# Reading the interface of a minibinder against toxin Y4kP

The starting design is a 74-residue helical minibinder that lays its first two helices across the N-terminal strand and two helices of the bacterial toxin Y4kP. All structures and binding outcomes here are in silico predictions, not measurements.

Target sequence: MQIRWLENAVVDLQKLRAYIQKENPKAANTIAKRIYEAIDLLSSHPGMGRAGRVPYSRELIISGSNYIISYRVKAERIEILRVLHASMPWPEEL

Starting binder: MKKEYKIYVELLNEFFDFYDEKKKKGELTKKQKKEFLKFFLYMLYAFPGSDEDGEEDWKELKKEKKKLEKIINQ

Folding the sequences together gives this model.
């Protein structure tokens, strides 16, 4: 299925990159690779995530990390809504 | 909404459109998949507008994307 990044998810990626480069630069390539691989799996397996905390959304925990991809499935595409750290307060809307 | 984020969103989605197109054809080799990953990593670290004038970074990002397209389409 087609992958579509929404703007809030891209802002999340920028914040994630900035945080990891500052706090754990050795992990930067590893987490970026895990994000890429998770998105690739979603394109083939749109239902692999769990039901999300926000209605009509799904969540995929990125294996080996504390990051969660929030997404929704449309007829012809997967929309990437957010990329969130599990310890952060969850947004009320996506 | 910053202009930088809109351009980056467009480029990121174009990248995934290109990847999905090649994946659907079943024509991706292991080497080609590695090139896509390399470019994704480059996009994350070349994010323009994070700390300075990003205009040159946009030109470089678009140039690297065209290099990827040539490598994949060979």
């Amino acid at each position: 299925m087609q992958i579509r990044w929404l703007e809030n998810a891209v802002v999340d990626l920028q914040k994630l990159r900035a945080y990891i480069q500052k706090e754990n630069p050795k992990a930067a390539n590893t987490i970026a690779k895990r994000i890429y691989e998770a998105i690739d799996l979603l394109s083939s397996h749109p239902g692999m995530g769990r039901a999300g905390r926000v209605p009509y959304s799904r969540e995929l925990i990125i294996s080996g990390s504390n990051y969660i991809i929030s997404y929704r499935v449309k007829a012809e595409r997967i929309e990437i809504l957010r990329v969130l750290h599990a310890s952060m307060p969850w947004p009320e809307e996506l | 909404m910053k202009k930088e984020y809109k351009i980056y969103v467009e480029l990121l989605n174009e990248f995934f459109d290109f990847y999905d197109e090649k994946k659907k054809k079943g024509e991706l080799t292991k080497k080609q998949k590695k090139e896509f990953l390399k470019f994704f990593l480059y996009m994350l670290y070349a994010f323009p507008g994070s700390d300075e004038d990003g205009e040159e970074d946009w030109k470089e990002l678009k140039k690297e994307k065209k290099k990827l397209e040539k490598i994949i389409n060979q």

On binder helix 1, Phe16 nestles among target Ile3, Trp5, Tyr36 and Ile39, Asn13 hydrogen-bonds to the target's Trp5 backbone, and Lys23 pairs with target Asp40. On binder helix 2, Leu37 and Phe40 lean on target Tyr36, while Leu44 reaches target Leu13 and Ala32. The following loop meets target Gln14. Each trial makes substitutions in the current lead, the best binder so far.

## Trial 1: F16L+F40Y

Binder Phe16 sits in the hydrophobic patch around target Trp5, and Phe40 touches target Tyr36. Introducing F16L+F40Y is predicted to lower binding. The new tyrosine hydrogen-bonds to the target's Ala32 backbone, but the leucine reaches only target Ile3. Lost packing probably outweighs the added bond.

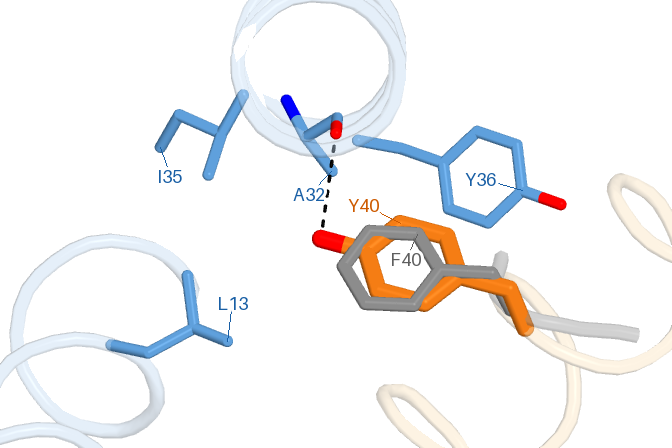
F40Y beside target Ala32, Ile35 and Tyr36, with the old side chain gray, the new one orange and target residues blue. In every panel, a dashed line is a polar contact in that particular model; the discussion ignores those that don't recur across predictions.

## Trial 2: M1H+L37G

Binder Met1 rests on target Glu7, and Leu37 on target Lys33 and Tyr36. Introducing M1H+L37G lowers the binder's predicted affinity. Histidine finds no lasting partner, and glycine only grazes target Tyr36. Glycine removes a packing side chain and may also loosen helix 2.

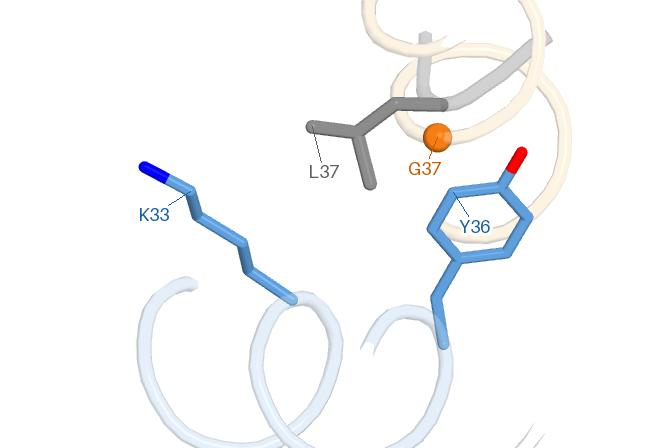
L37G beside target Lys33 and Tyr36.

## Trial 3: Y5W+F36K+F40W

Binder Tyr5, on helix 1, touches target Val11 and Gln14. On helix 2, Phe36 skims target Tyr36 while Phe40 presses against it. The combination is expected to weaken binding.

Both tryptophans reach more target residues, and the lysine forms a salt bridge with target Asp40. However, binder Phe15 and Phe16 lose target Tyr36, suggesting that extra bulk in the center displaces helix 1's packing.

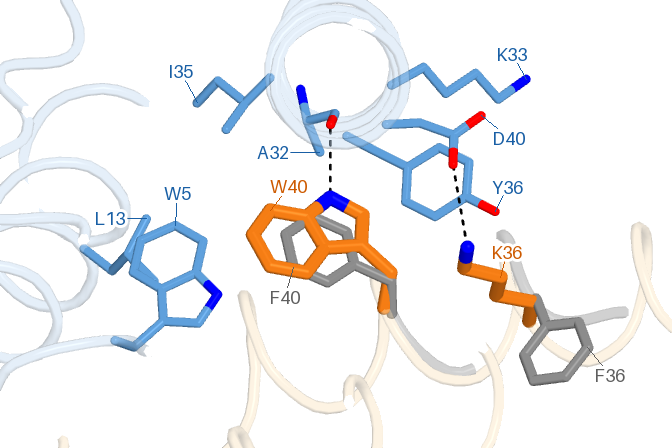
F40W and F36K near target Trp5, Ile35, Tyr36 and Asp40.

## Trial 4: D20E+Y45K+F47L

Binder Asp20, on helix 1, brushes the target's N-terminus. Binder Tyr45, on helix 2, touches target Gln21 and Ala28 and hydrogen-bonds to Asn29, while the binder loop's Phe47 lies on target Gln14. If all three substitutions are applied, predicted binding goes up, and this becomes the current lead.

The glutamate hydrogen-bonds to target Ser43, despite the like charge of nearby Asp40. The leucine contacts target Leu13 and Gln14 and makes a backbone hydrogen bond to Arg17. Together these gains seem to offset the lysine's sparse contacts.

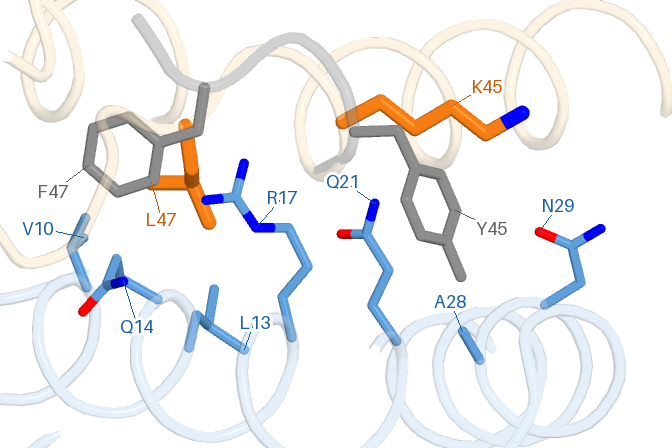
Y45K and F47L near target Leu13, Gln14, Arg17 and Asn29.

## Trial 5: E20Q+L37E+L44V

Binder Glu20 bonds to target Ser43, Leu37 covers target Lys33 and Tyr36, and Leu44 touches target Leu13 and Ala32. Introducing these substitutions is predicted to leave binding intact, so the current lead stays.

The new glutamate preserves the packing and adds a salt bridge to target Lys33. Glutamine loses the hydrogen bond, and valine trades target Leu13 for Arg17. Gains and losses may simply cancel.

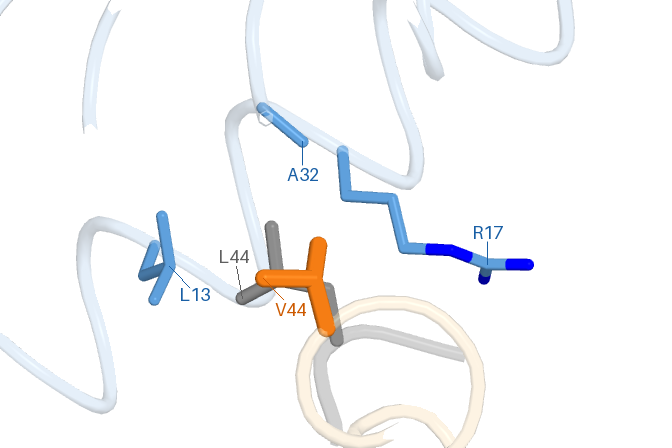
L44V among target Leu13, Arg17 and Ala32.

## Trial 6: F40I+G49W

Binder Phe40 lies against target Ile35 and Tyr36, while Gly49, in the binder's loop, hardly reaches target Gln14 and Arg17. Introducing F40I+G49W sharply lowers predicted affinity. No reliable pose emerges, so contacts cannot explain the drop. Losing the central ring and crowding the loop are both plausible causes.

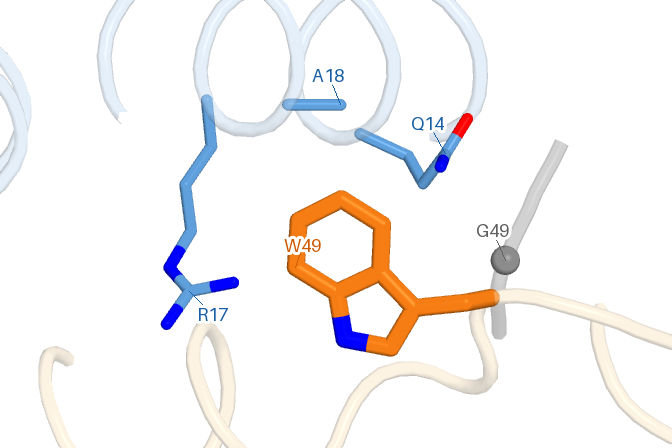
G49W near target Gln14, Arg17 and Ala18.

## Trial 7: L37F+F40I

Binder Leu37 and Phe40 share target Tyr36, and also touch target Lys33 and Ile35, respectively. L37F+F40I is expected to weaken binding greatly. The new phenylalanine meets target Tyr36 and Glu37, the isoleucine misses target Ile35, and binder Phe15 and Tyr19 come off target Tyr36. A ring one helical turn away apparently cannot replace binder Phe40.

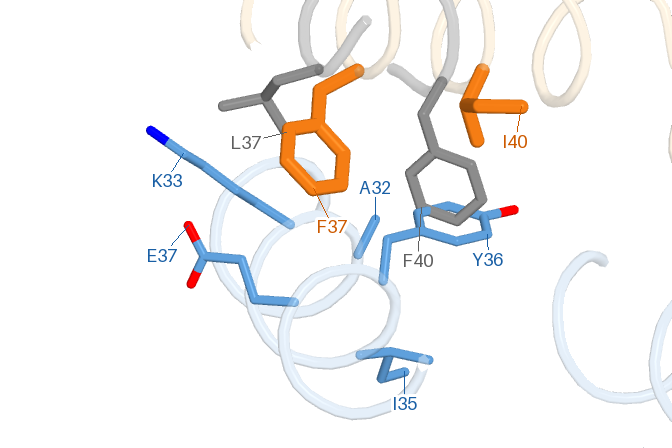
L37F and F40I beside target Lys33, Ile35, Tyr36 and Glu37.

## Trial 8: N13S+F15N+S50Q

Binder Asn13 lies along target Arg4 and Trp5, bonding to the latter's backbone. Binder Phe15 touches target Tyr36, and the loop's Ser50 has no regular partner. With these substitutions applied, predicted binding goes down steeply. The variant cannot be placed with confidence. Serine may be too short for the backbone bond, and asparagine is probably a poor stand-in for an aromatic ring.

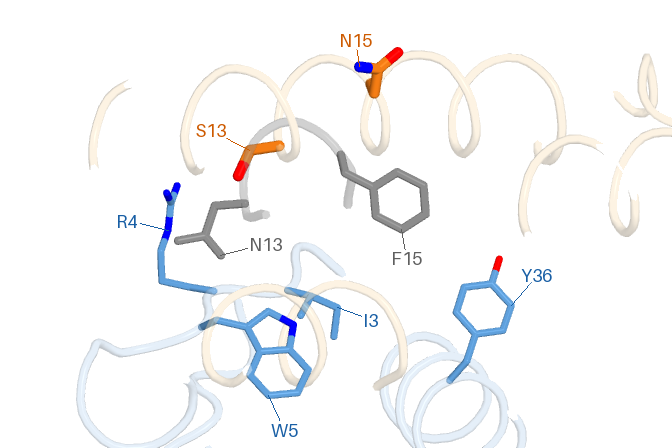
N13S and F15N, overlaid on the current lead's pose, near target Arg4, Trp5 and Tyr36.

## Trial 9: N13L+F36D

Binder Asn13 bonds to the target's strand, while Phe36 only brushes target Tyr36. Introducing N13L+F36D is predicted to lower binding severely, and the pose is again uncertain. Leucine's side chain cannot hydrogen-bond, and the aspartate might repel target Asp40. Both replacements of binder Asn13 point to a need for its amide, though neither comes alone.

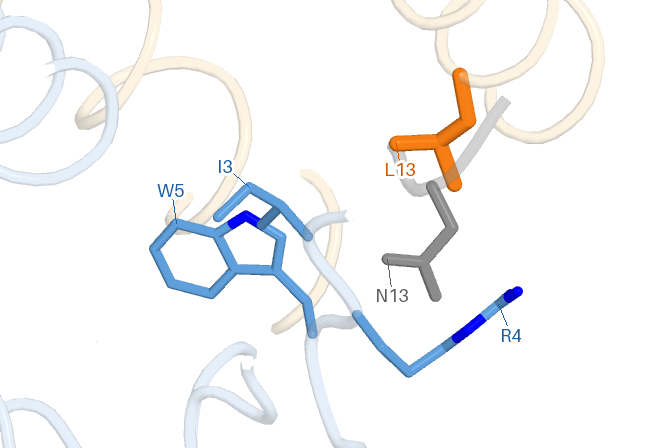
N13L, overlaid on the current lead's pose, beside target Ile3, Arg4 and Trp5.

## Trial 10: L37Q+L47F

Binder Leu37 covers target Lys33 and Tyr36, and Leu47 sits on target Leu13 and Gln14. Introducing L37Q+L47F lowers the computed affinity. Glutamine keeps only target Tyr36. The restored phenylalanine adds target Val10 but loses the backbone bond to Arg17. Thinner packing on helix 2 or an awkward ring in the loop could be responsible.

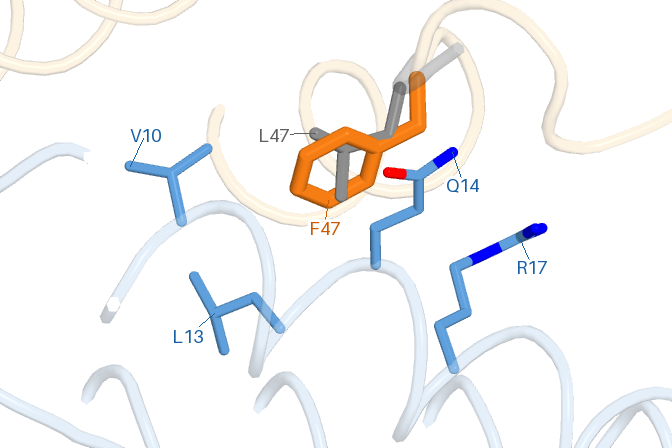
L47F among target Val10, Leu13, Gln14 and Arg17.

## Trial 11: K45Y+K67E

Binder Lys45 grazes target Arg17 and Asn29, while Lys67, on helix 3, makes no persistent contact. K45Y+K67E is expected to leave binding as is, and is not carried forward. The tyrosine hydrogen-bonds to target Asn29 and, through its backbone, to Arg17. Since this reversal changes little, the gain in trial 4 probably comes from D20E, F47L or both.

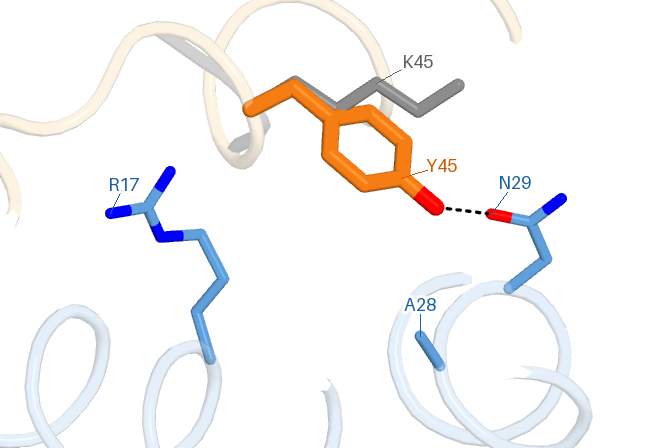
K45Y near target Arg17, Ala28 and Asn29.

## Trial 12: M1I+A46S+L47M

Binder Met1 touches target Glu7 and Val11, Ala46 ends helix 2 without a partner, and Leu47 contacts target Leu13, Gln14 and Arg17. If these substitutions are applied, predicted binding stays flat, and the current lead stands.

Neither isoleucine nor serine engages the target. The new methionine covers target Val10, Leu13 and Gln14 without the backbone bond to Arg17. That bond seems dispensable when a flexible hydrophobic chain fills the site.

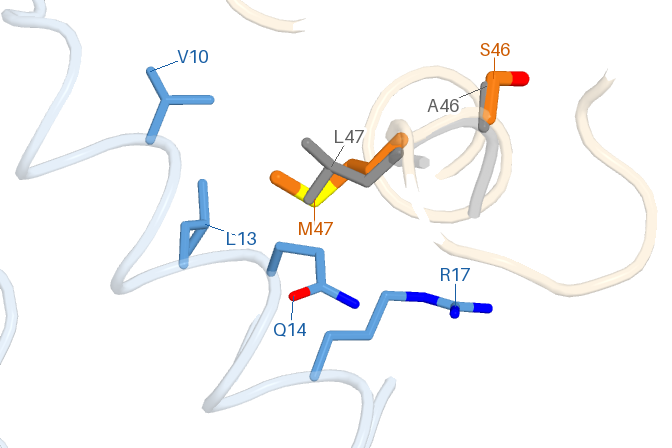
L47M and A46S near target Val10, Leu13, Gln14 and Arg17.

## Trial 13: Y19L+G49D

Binder Tyr19, on helix 1, touches target Tyr36 and hydrogen-bonds to Asp40, while binder Gly49 skims target Gln14 and Arg17. Introducing Y19L+G49D is predicted to raise binding, making this the current lead.

Leucine keeps the contact with target Tyr36, aspartate forms a salt bridge with target Arg17, and binder Glu20 settles against target Met1. The charge pair, an easier fit for helix 1, or both could account for the gain.

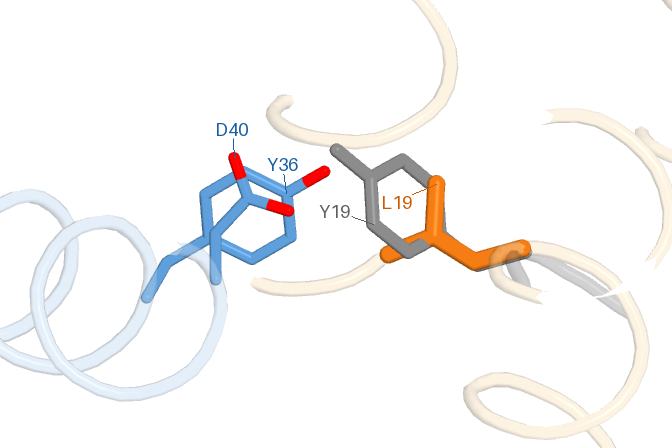
Y19L beside target Tyr36 and Asp40.

## Trial 14: A46Q+D49Q

Binder Ala46 lightly touches target Arg17, the salt-bridge partner of binder Asp49. Introducing A46Q+D49Q keeps predicted affinity about level, so the current lead is retained. Neither glutamine makes a firm contact, and the bridge disappears. This suggests that the exposed charge pair is worth little, and that Y19L may matter more in trial 13.

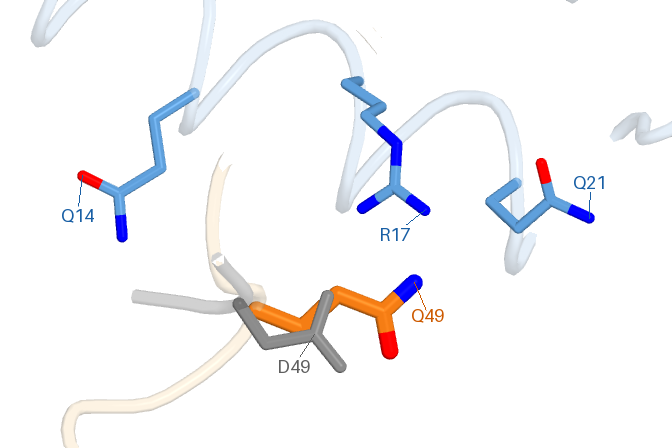
D49Q near target Gln14, Arg17 and Gln21.

## Trial 15: A46W+L47Y

Binder Ala46 borders target Arg17, to which binder Leu47 makes a backbone bond while resting on target Leu13 and Gln14. A46W+L47Y is expected to weaken binding. Tryptophan finds no stable contact. Tyrosine bonds to the target's Gln14 backbone but gives up Leu13 and Arg17. As in trial 10, a ring seems to suit this site less than an aliphatic chain.

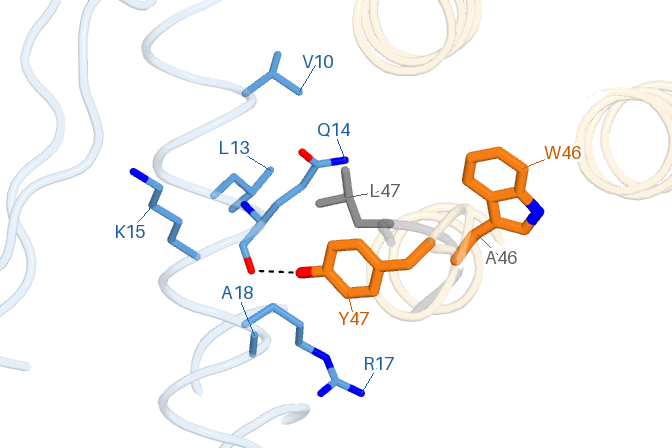
L47Y and A46W near target Leu13, Gln14 and Arg17.

## Trial 16: K23A+F40Y

Binder Lys23 pairs with target Asp40 and hydrogen-bonds to Ser43, while binder Phe40 meets target Ile35 and Tyr36. If K23A+F40Y is applied, predicted binding falls sharply, with no dependable pose to inspect. Removing the lysine may leave binder Glu20 and target Asp40 repelling each other, and the added hydroxyl may be costly to bury.

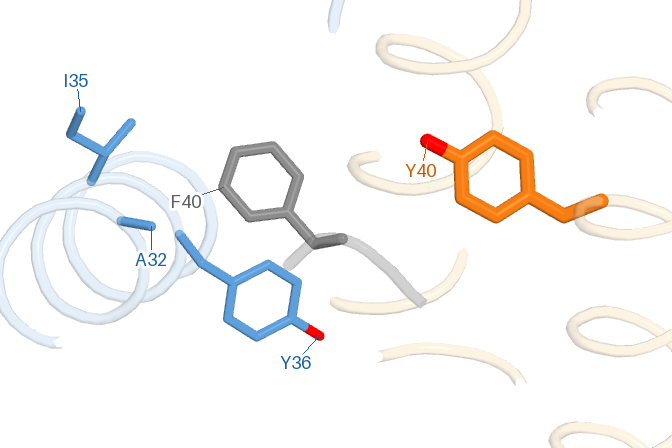
F40Y, overlaid on the current lead's pose, beside target Ala32, Ile35 and Tyr36.

## Trial 17: F15N+F16Q+D17E

Binder Phe15 touches target Tyr36, Phe16 fills the adjoining hydrophobic patch, and Asp17 bonds to target Gln2 and pairs with Arg4. Introducing these substitutions is predicted to lower binding drastically. Asparagine loses contact, glutamine retains only target Ile3, and glutamate merely skims target Gln2. Stripping two rings from the interface core is the likeliest cause, though the lost polar bonds may contribute.

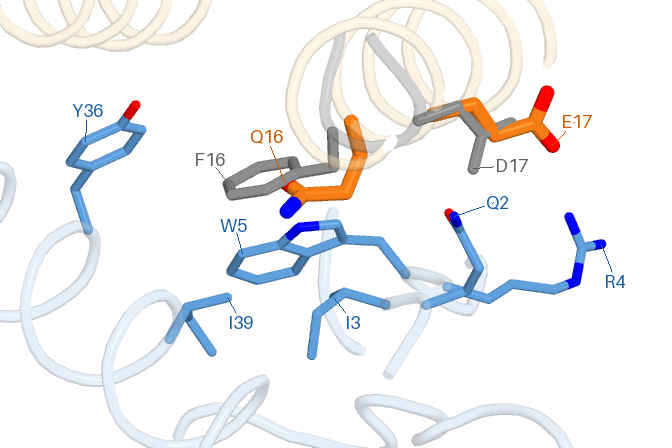
F16Q and D17E near target Gln2, Ile3, Arg4, Trp5 and Tyr36.

## Trial 18: L41I+L44F

On helix 2, binder Leu41 and Leu44 both touch target Ala32, and the latter also contacts target Leu13 and Arg17. Introducing L41I+L44F raises predicted affinity, and the variant becomes the current lead.

The phenylalanine reaches target Leu16, Arg17, Ala28, Ile31 and Ala32. The isoleucine adds target Asn29, to which binder Lys45 now hydrogen-bonds. The ring probably fills the groove between the target's helices more completely, although neither substitution is tested alone.

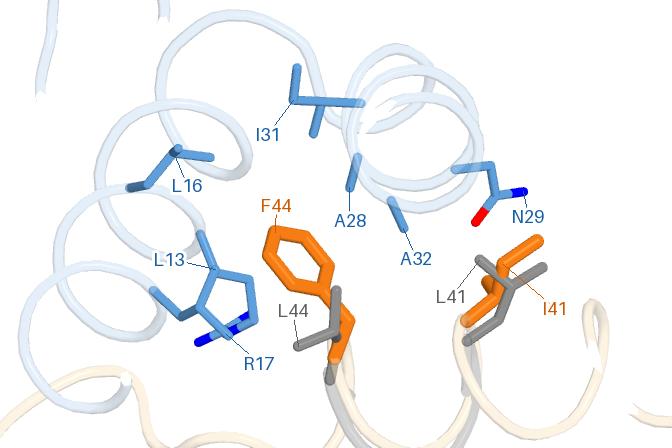
L44F and L41I among target Leu16, Arg17, Ala28, Asn29, Ile31 and Ala32.

## Trial 19: K6Q+L37F

Binder Lys6, on helix 1, just reaches target Glu7, and Leu37 rests on target Lys33 and Tyr36. K6Q+L37F is expected to weaken binding. Both positions keep their partners, but binder Ile41 and Lys45 lose target Asn29, and binder Phe44 loses target Leu16. The larger ring may nudge the rest of helix 2 out of place.

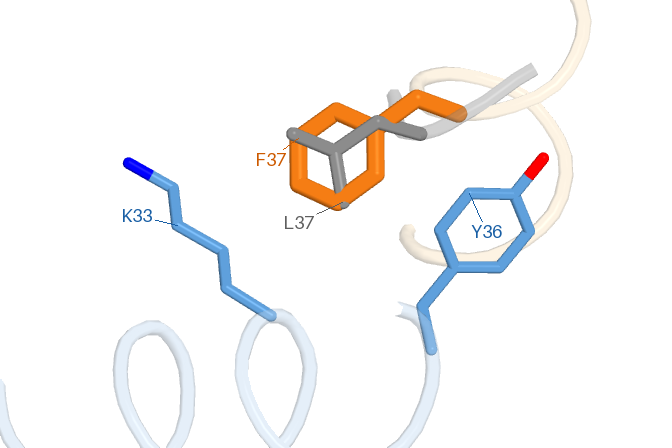
L37F beside target Lys33 and Tyr36.

## What this target wants from a binder

The best design is that of trial 18, which carries Y19L+D20E+L41I+L44F+Y45K+F47L+G49D and is predicted to bind far better than the start.

Final binder: MKKEYKIYVELLNEFFDFLEEKKKKGELTKKQKKEFLKFFIYMFKALPDSDEDGEEDWKELKKEKKKLEKIINQ

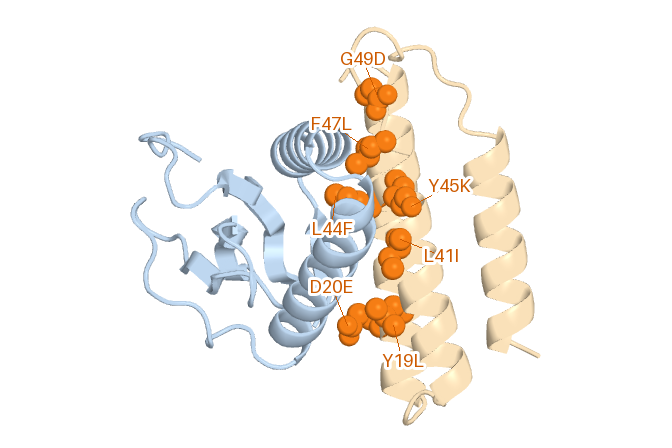
The final complex, with the target pale blue, the binder pale orange and side chains that differ from the start as orange spheres.

The predictions favor a hydrophobic core of binder Phe15, Phe16 and Phe40 around target Tyr36, flanked by leucines at binder positions 19 and 37. Further along, they favor binder Phe44 between the target's helices, Ile41 beside it, and leucine or methionine at 47.

The preferred polar anchors are binder Asn13 against the target's Trp5 backbone and binder Lys23 against target Asp40, with binder Glu20 reaching target Ser43. Binder position 45 accepts lysine or tyrosine, and 49 accepts aspartate or glutamine.

Because substitutions always come in groups, these preferences are inferences. Still, every variant that replaces binder Phe40, whether with tyrosine, tryptophan or isoleucine, is predicted to bind less well. The predictions also discourage smaller or polar residues at binder positions 15 and 16, glycine or phenylalanine at 37, aromatic rings at 47, and the loss of Asn13 or Lys23. They favor added bulk where it fills open space and leaves the existing packing in place.